Client: The target is an Alkalihalobacillus protein, the Activator of Hsp90 ATPase homologue 1/2-like C-terminal domain-containing protein.

Target sequence: MKPYEYSIYIATTPESLWDALTSGELTRNYFFGMKVESDWEEGSKVAFIRKNGEVDVEGEVVLAKPYEELTFTWDHPDVEREEPSVVTYKMKKLAEVVKLTVVHDNVVADDYCDEEDTFRGLNNGWPAILSNLKSYLETGNVLSPMNS

Starting nanobody, numbered sequentially: QVQLVESGGGSVQAGGSLRLSCAASGNTNWINATGWFRQAPGKEREGVAALRWGVGTTYYADSVKGRFTVSLDNAKNTVYLQMNSLKPEDTALYYCAAELGFGGVPKFKEGMYDYWGQGTQVTVSA

Modelled complex:
Amino acid sequence: MKPYEYSIYIATTPESLWDALTSGELTRNYFFGMKVESDWEEGSKVAFIRKNGEVDVEGEVVLAKPYEELTFTWDHPDVEREEPSVVTYKMKKLAEVVKLTVVHDNVVADDYCDEEDTFRGLNNGWPAILSNLKSYLETGNVLSPMNS
Amino acid sequence: QVQLVESGGGSVQAGGSLRLSCAASGNTNWINATGWFRQAPGKEREGVAALRWGVGTTYYADSVKGRFTVSLDNAKNTVYLQMNSLKPEDTALYYCAAELGFGGVPKFKEGMYDYWGQGTQVTVSA
Repeated sequence: MKPYEYSIYIATTPESLWDALTSGELTRNYFFGMKVESDWEEGSKVAFIRKNGEVDVEGEVVLAKPYEELTFTWDHPDVEREEPSVVTYKMKKLAEVVKLTVVHDNVVADDYCDEEDTFRGLNNGWPAILSNLKSYLETGNVLSPMNS
Repeated sequence: QVQLVESGGGSVQAGGSLRLSCAASGNTNWINATGWFRQAPGKEREGVAALRWGVGTTYYADSVKGRFTVSLDNAKNTVYLQMNSLKPEDTALYYCAAELGFGGVPKFKEGMYDYWGQGTQVTVSA
């Protein structure tokens, strides 16, 4: 199945974007309320932790090039799956903005939801997360009550 | 914020049927899954059935397979639990719970459910 890919442009710096992607104190503001935890070194564990302390997603860092590229595996503990999926964040500075591309690879059909006007499925969730991230970095405010 | 309100509980004789409703309101477009749980007197709460919104995949505990059916009315943002061939051991306080997100389905892992209803009592007499 083709990787999911979505790009946005954010009025920010690569350093600020990297911090927002890698700091749980920042991700909790735009990423469904979840705090990411990792040492962000190759082979380090990655966890996205719900407000109540439960681990929603776990994985391992595959590649970490600060301010440029970050790849880690993505696994929901209770989902029957042969192999985890893989998320890559790619960051490219273009004058006064940074282009952020999210690539979600090794995905299956059940990761998608074809319903309109929902946030279900990675195809609806990533644009919502990234829209919140953009608003958060540019204005200090998020767009969705799901994150506050 | 999501609010969940259960209804449809009551008393029935063994072999009877009940349909529970879990009406969701608020930010329902974020609901990924609904789970039904029950707690009998003196027992730990256990998962009964779960449904993934959108895709529609359903899961059932072995003790209720073939007797209970979970379904979703998208237009009403309401999940139903149809309980047939009820037994005295089905007597419990039944809760619905909603999991928000865009990933997998927690099935019966209670800690993955973000919002919970107040519960509705089901009593099945011999």

Consultant: Every structure and outcome we discuss is a computed prediction, not a measurement.

Client: Is binding lost with N29P, in the binder's CDR1?

Consultant: No, predicted binding improves, and this candidate becomes the incumbent. Asn29 rests against the target's Phe119 and shares a backbone hydrogen bond with it; Pro29 keeps only the packing. Meanwhile, CDR3 gains backbone hydrogen bonds to the target's Gly121 and His76 and a contact with its Val79. A nonpolar side chain may simply suit the Phe119 ring better.

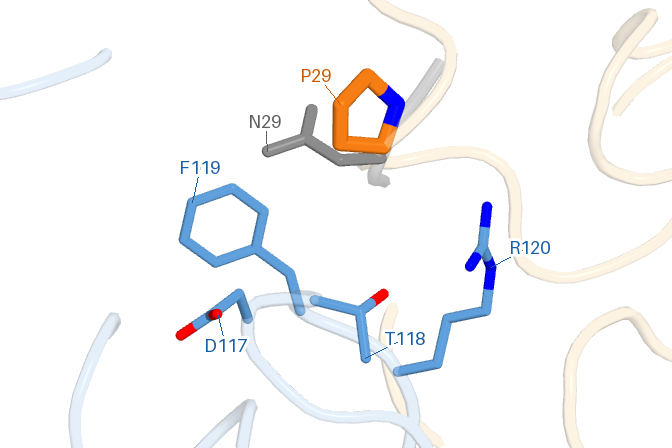
N29P beside target Phe119 and Arg120, with the old side chain gray, the new one orange and target residues blue. These views use one predicted model apiece and draw its polar contacts as dashes; the text counts only contacts that most of the models share.

Client: How would you characterise the impact of L100V, in CDR3, on the bound state?

Consultant: Its modelled stability is essentially unaltered, so the incumbent stays. Leu100 lies against the target's Asn147, while the shorter valine only grazes Asn147 and Arg50. That leucine contact seems to contribute little.

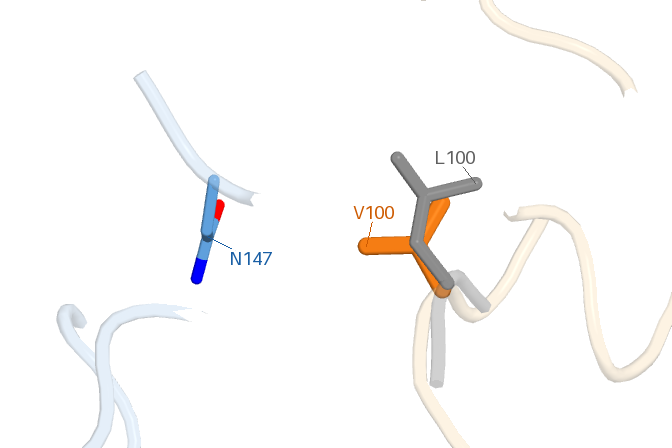
L100V beside target Asn147.

Client: Relative to the incumbent, is the I31W candidate a tighter or a looser binder?

Consultant: Far looser, by prediction. Ile31 in CDR1 hydrogen-bonds through its backbone to the target's Arg120. With tryptophan, no reliable binding arrangement emerges, so there are no new contacts to interpret. The bulky ring may disturb the loop that presents this backbone.

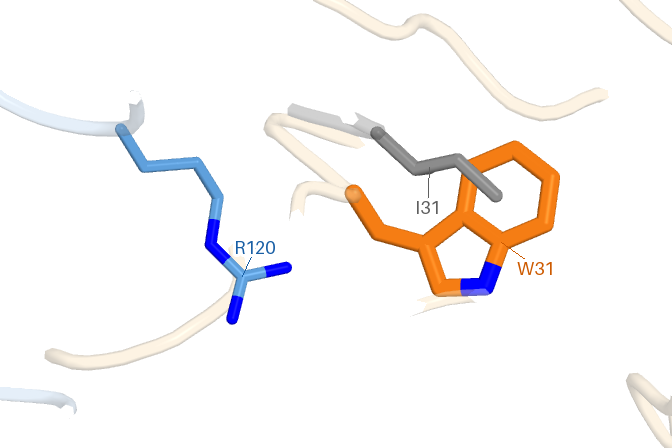
I31W beside target Arg120.

Client: Should P29L be considered a downgrade from the incumbent?

Consultant: No, it is predicted to be a lateral move, and Pro29 stays. Leucine keeps the contact with the target's Phe119, restores the backbone hydrogen bond there and also reaches Asp117 and Thr118. Since it matches proline, the earlier gain probably owes more to nonpolar character than to proline's rigid ring.

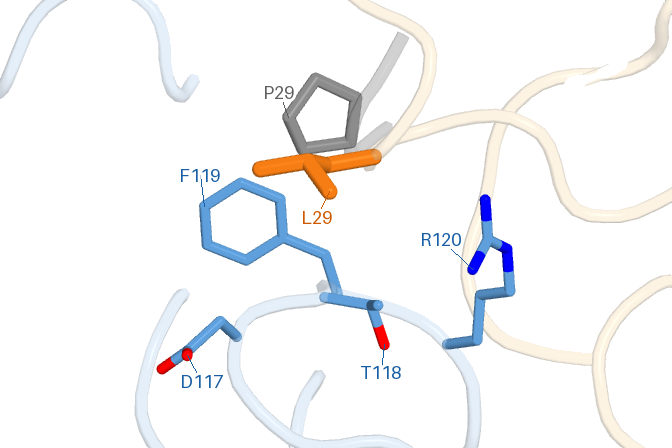
P29L with target Asp117, Thr118, Phe119 and Arg120.

Client: Can W53Y and G104Y together be regarded as beneficial for engaging the target?

Consultant: No, the pair is predicted to be severely detrimental. In the incumbent, Trp53 of CDR2 lies against the target's Arg120, and Gly104 of CDR3 just brushes its His76. The candidate cannot be placed on the target with confidence. A smaller ring may cover the arginine poorly, or tyrosine may not fit where glycine sits, but neither swap can be blamed separately.

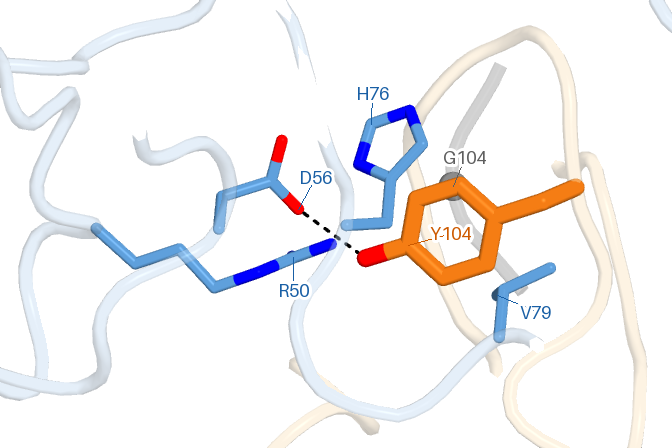
G104Y with target Arg50, Asp56, His76 and Val79.

Client: Is binding lost with F102Y, in CDR3?

Consultant: Yes, predicted binding declines. Phe102 nestles among the target's Phe32, Trp74, Gly121, Leu122, Gly125 and Ile129, with a backbone hydrogen bond to Gly121. Tyrosine loses that bond and contacts only the target's Phe32 and Met34. This largely nonpolar pocket probably has neither room nor a partner for the added hydroxyl.

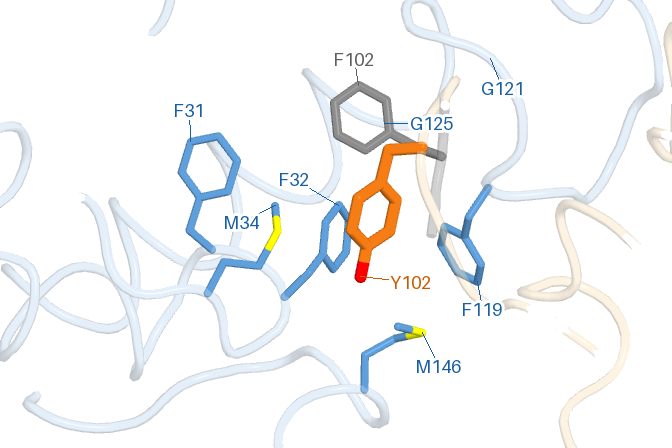
F102Y among target Phe31, Phe32, Met34, Gly121 and Gly125.

Client: What does F102I do to the bound state?

Consultant: It is destabilised in the model. Isoleucine touches the target's Phe31, Phe32, Met34 and Trp74, but gives up phenylalanine's contacts with Gly121, Leu122, Gly125 and Ile129. Being hydrophobic is apparently not enough: a short, branched side chain lacks the reach and flat shape of the ring.

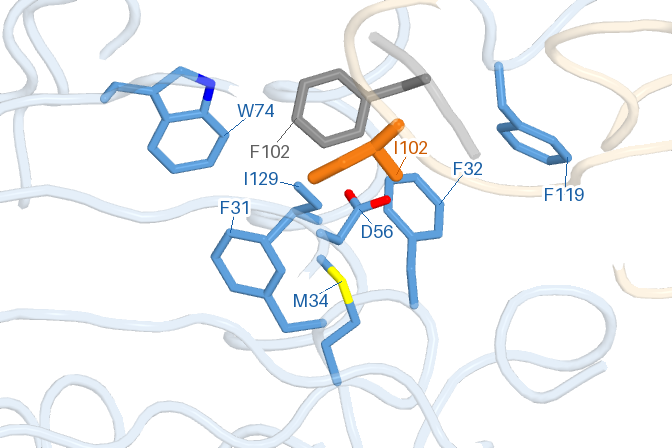
F102I among target Phe31, Phe32, Met34, Trp74 and Ile129.

Client: Does G101R make a tighter or a looser binder than the incumbent?

Consultant: Neither; predicted affinity is about the same, so Gly101 stays. This CDR3 glycine hardly meets the target's Phe32 and Phe119. Arginine reaches the target's His76 and forms a salt bridge and a hydrogen bond with its Asp56. However, it also nears the target's positive Arg50, and binder Phe102 stops packing against Gly121, so gains and costs may cancel.

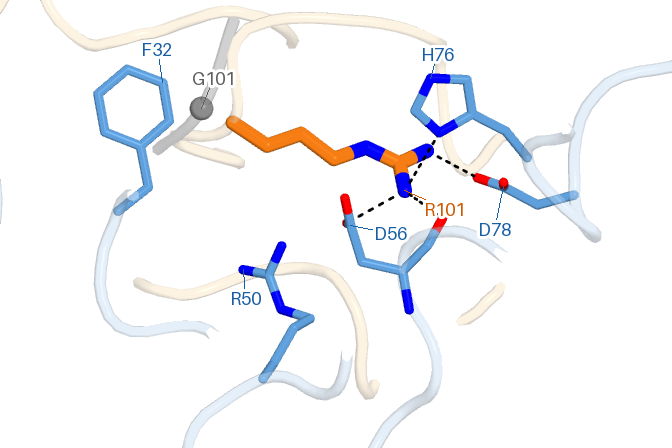
G101R with target Arg50, Asp56 and His76.

Client: Is F102G a favourable change for binding?

Consultant: No, it is predicted to be unfavourable. Without a side chain, position 102 loses its pocket contacts and its bond to the target's Gly121, and only skims Phe32, Asp56 and His76. All three replacements suggest that phenylalanine's particular fit matters, and it stays.

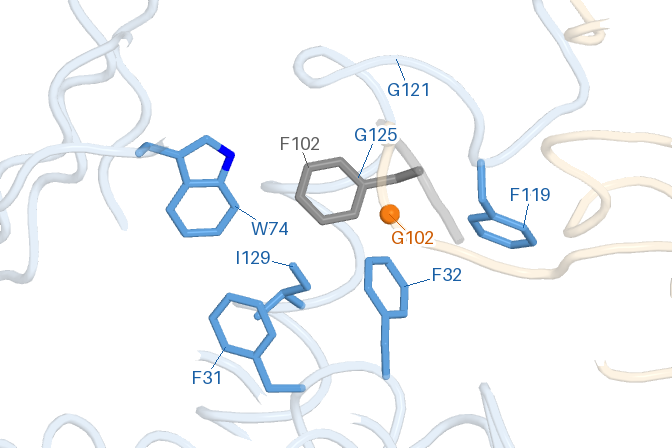
F102G with target Phe32, Trp74, Gly121, Gly125 and Ile129.

Client: Would E99I, in CDR3, count as a downgrade?

Consultant: No, computed binding is about level, and the incumbent stands. Glu99 forms a salt bridge with the target's Arg50 but sits close to its negative Asp56. Isoleucine makes only glancing contact with Arg50. Removing an attraction and a repulsion together plausibly leaves little net change.

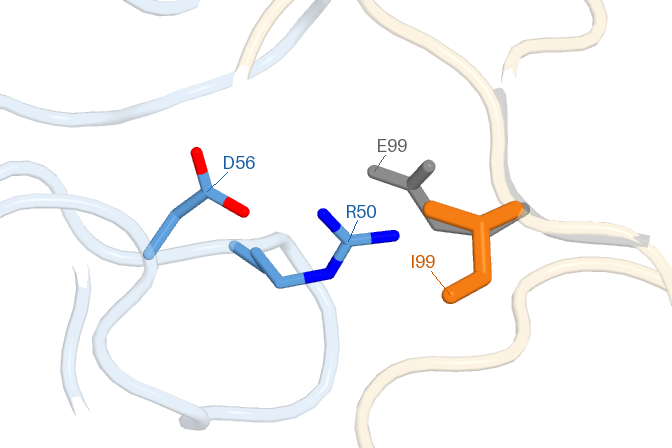
E99I beside target Arg50 and Asp56.

Client: Is L100Y beneficial for engaging the target?

Consultant: No, it is predicted to be inconsequential, and Leu100 stays. Tyrosine trades leucine's packing against the target's Asn147 for faint contact with Arg50, Met146 and Asn147. With both a smaller and a larger side chain tolerated, this position appears undemanding.

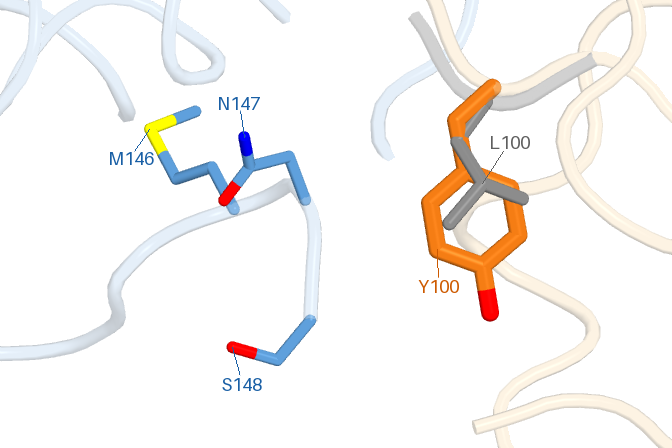
L100Y near target Met146, Asn147 and Ser148.

Client: Is binding lost with I31Y?

Consultant: Yes, predicted binding falls sharply. Where Ile31 offers its backbone to the target's Arg120, the tyrosine candidate has no dependable pose, so contacts cannot explain the loss. Both aromatic swaps here fare badly, which suggests that CDR1 needs a more compact side chain to hold its shape.

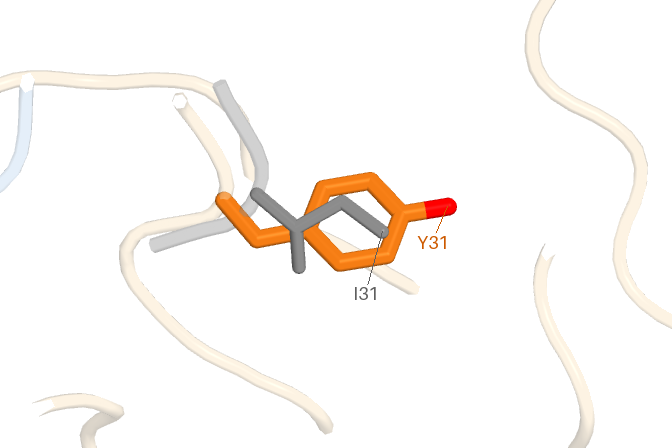
I31Y, with no target residue close enough to be drawn.

Client: How does G101Y affect the bound state?

Consultant: The modelled complex is destabilised. Unlike glycine, tyrosine presses against the target's Arg50 and Asp56, and neighbouring binder Phe102 loses both its packing and its hydrogen bond with the target's Gly121. Bulk here may unsettle Phe102, and tyrosine lacks the salt bridge that could compensate in arginine's case.

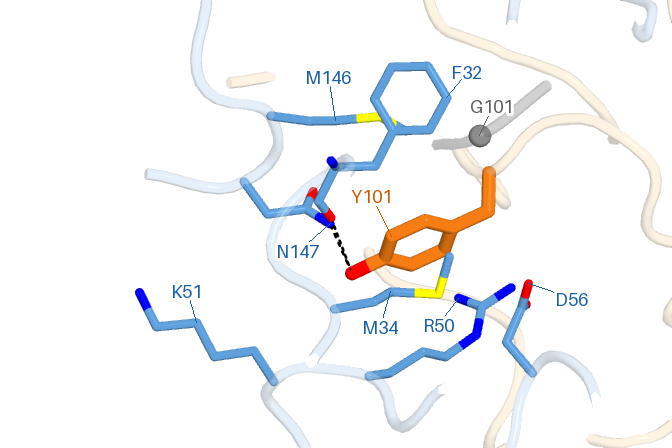
G101Y with target Phe32, Arg50 and Asp56.

Client: Is the candidate with G111I, in CDR3, tighter or looser than the incumbent?

Consultant: Neither; expected affinity roughly matches, so Gly111 stays. Isoleucine keeps glycine's backbone hydrogen bond to the target's Asn52 and adds packing against Asn52 and Glu54. Binder Phe102 again loses its contacts with the target's Gly121, though it gains a bond to His76. Losing Gly121 therefore does not always decide the outcome.

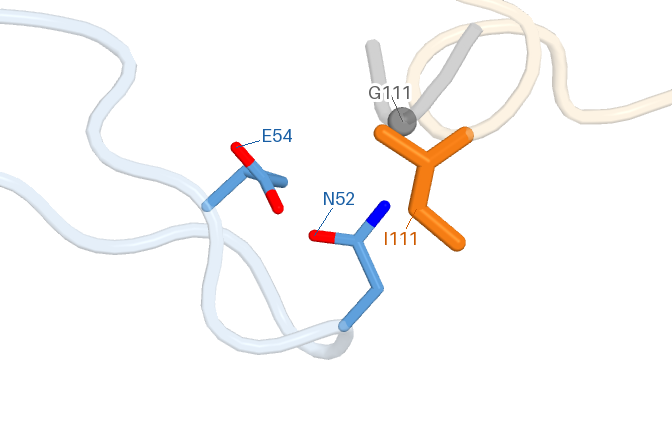
G111I beside target Asn52 and Glu54.

Client: Could you say whether K109R, also in CDR3, is a favourable change?

Consultant: Yes, it is predicted to be favourable, and it joins Pro29 in the new incumbent. Lys109 already forms salt bridges with the target's Glu54 and Asp78. Arginine keeps both, packs against Asp78 and adds a hydrogen bond to the backbone of the target's Val55. Its broad guanidinium group offers more hydrogen-bond donors, which probably suits this acidic patch.

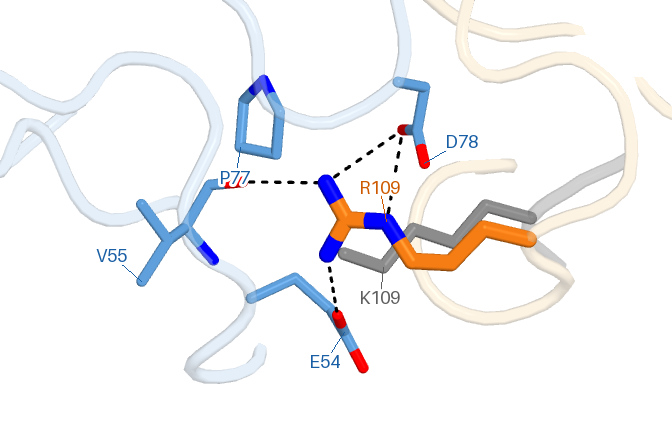
K109R with target Glu54, Val55, Pro77 and Asp78.

Client: Should the candidate combining W30Y and L100V be considered a downgrade?

Consultant: No, it is a predicted upgrade, and both swaps are kept. In CDR1, Tyr30 retains tryptophan's contacts with the target's Phe119 and Met146, gives up Phe32 and adds a hydrogen bond to Ser144. Val100 moves its packing from the target's Asn147 to Phe32, keeping the backbone bond to Arg50 that Leu100 makes in the incumbent. Valine alone is neutral in the earlier candidate, which points to tyrosine or to cooperation between the two, but no candidate isolates W30Y.

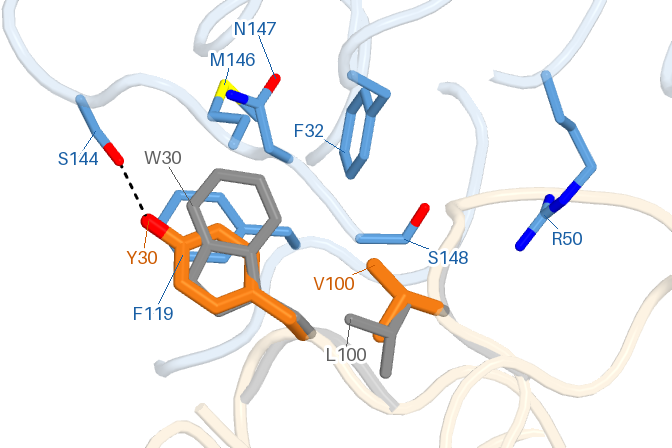
W30Y and L100V with target Phe32, Arg50, Phe119, Ser144 and Met146.

Client: Which design is best overall?

Consultant: The one carrying N29P, W30Y, L100V and K109R. It is predicted to bind far better than the starting nanobody, and its interface is modelled with confidence.

Final sequence: QVQLVESGGGSVQAGGSLRLSCAASGNTPYINATGWFRQAPGKEREGVAALRWGVGTTYYADSVKGRFTVSLDNAKNTVYLQMNSLKPEDTALYYCAAEVGFGGVPKFREGMYDYWGQGTQVTVSA

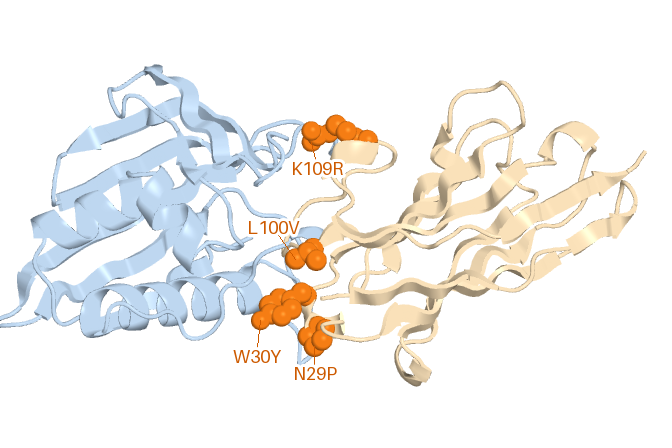
The whole final complex, with the target pale blue, the binder pale orange and side chains that differ from the start as orange spheres.

Client: What does this target want from a binder?

Consultant: The predictions favour phenylalanine at binder position 102, filling the pocket lined by the target's Phe32, Trp74, Leu122 and Ile129, and arginine at 109, bridging the target's Glu54 and Asp78. In CDR1 they favour a nonpolar proline or leucine at 29 against the target's Phe119, isoleucine at 31, and tyrosine at 30 when paired with valine at 100 in CDR3.

Binder positions 99, 100 and 111 tolerate the single swaps discussed, without a predicted gain, and 101 accepts glycine or arginine. The predictions argue against large aromatics at 31, tyrosine at 101, the W53Y and G104Y pair, and shrinking Phe102 or giving it a hydroxyl.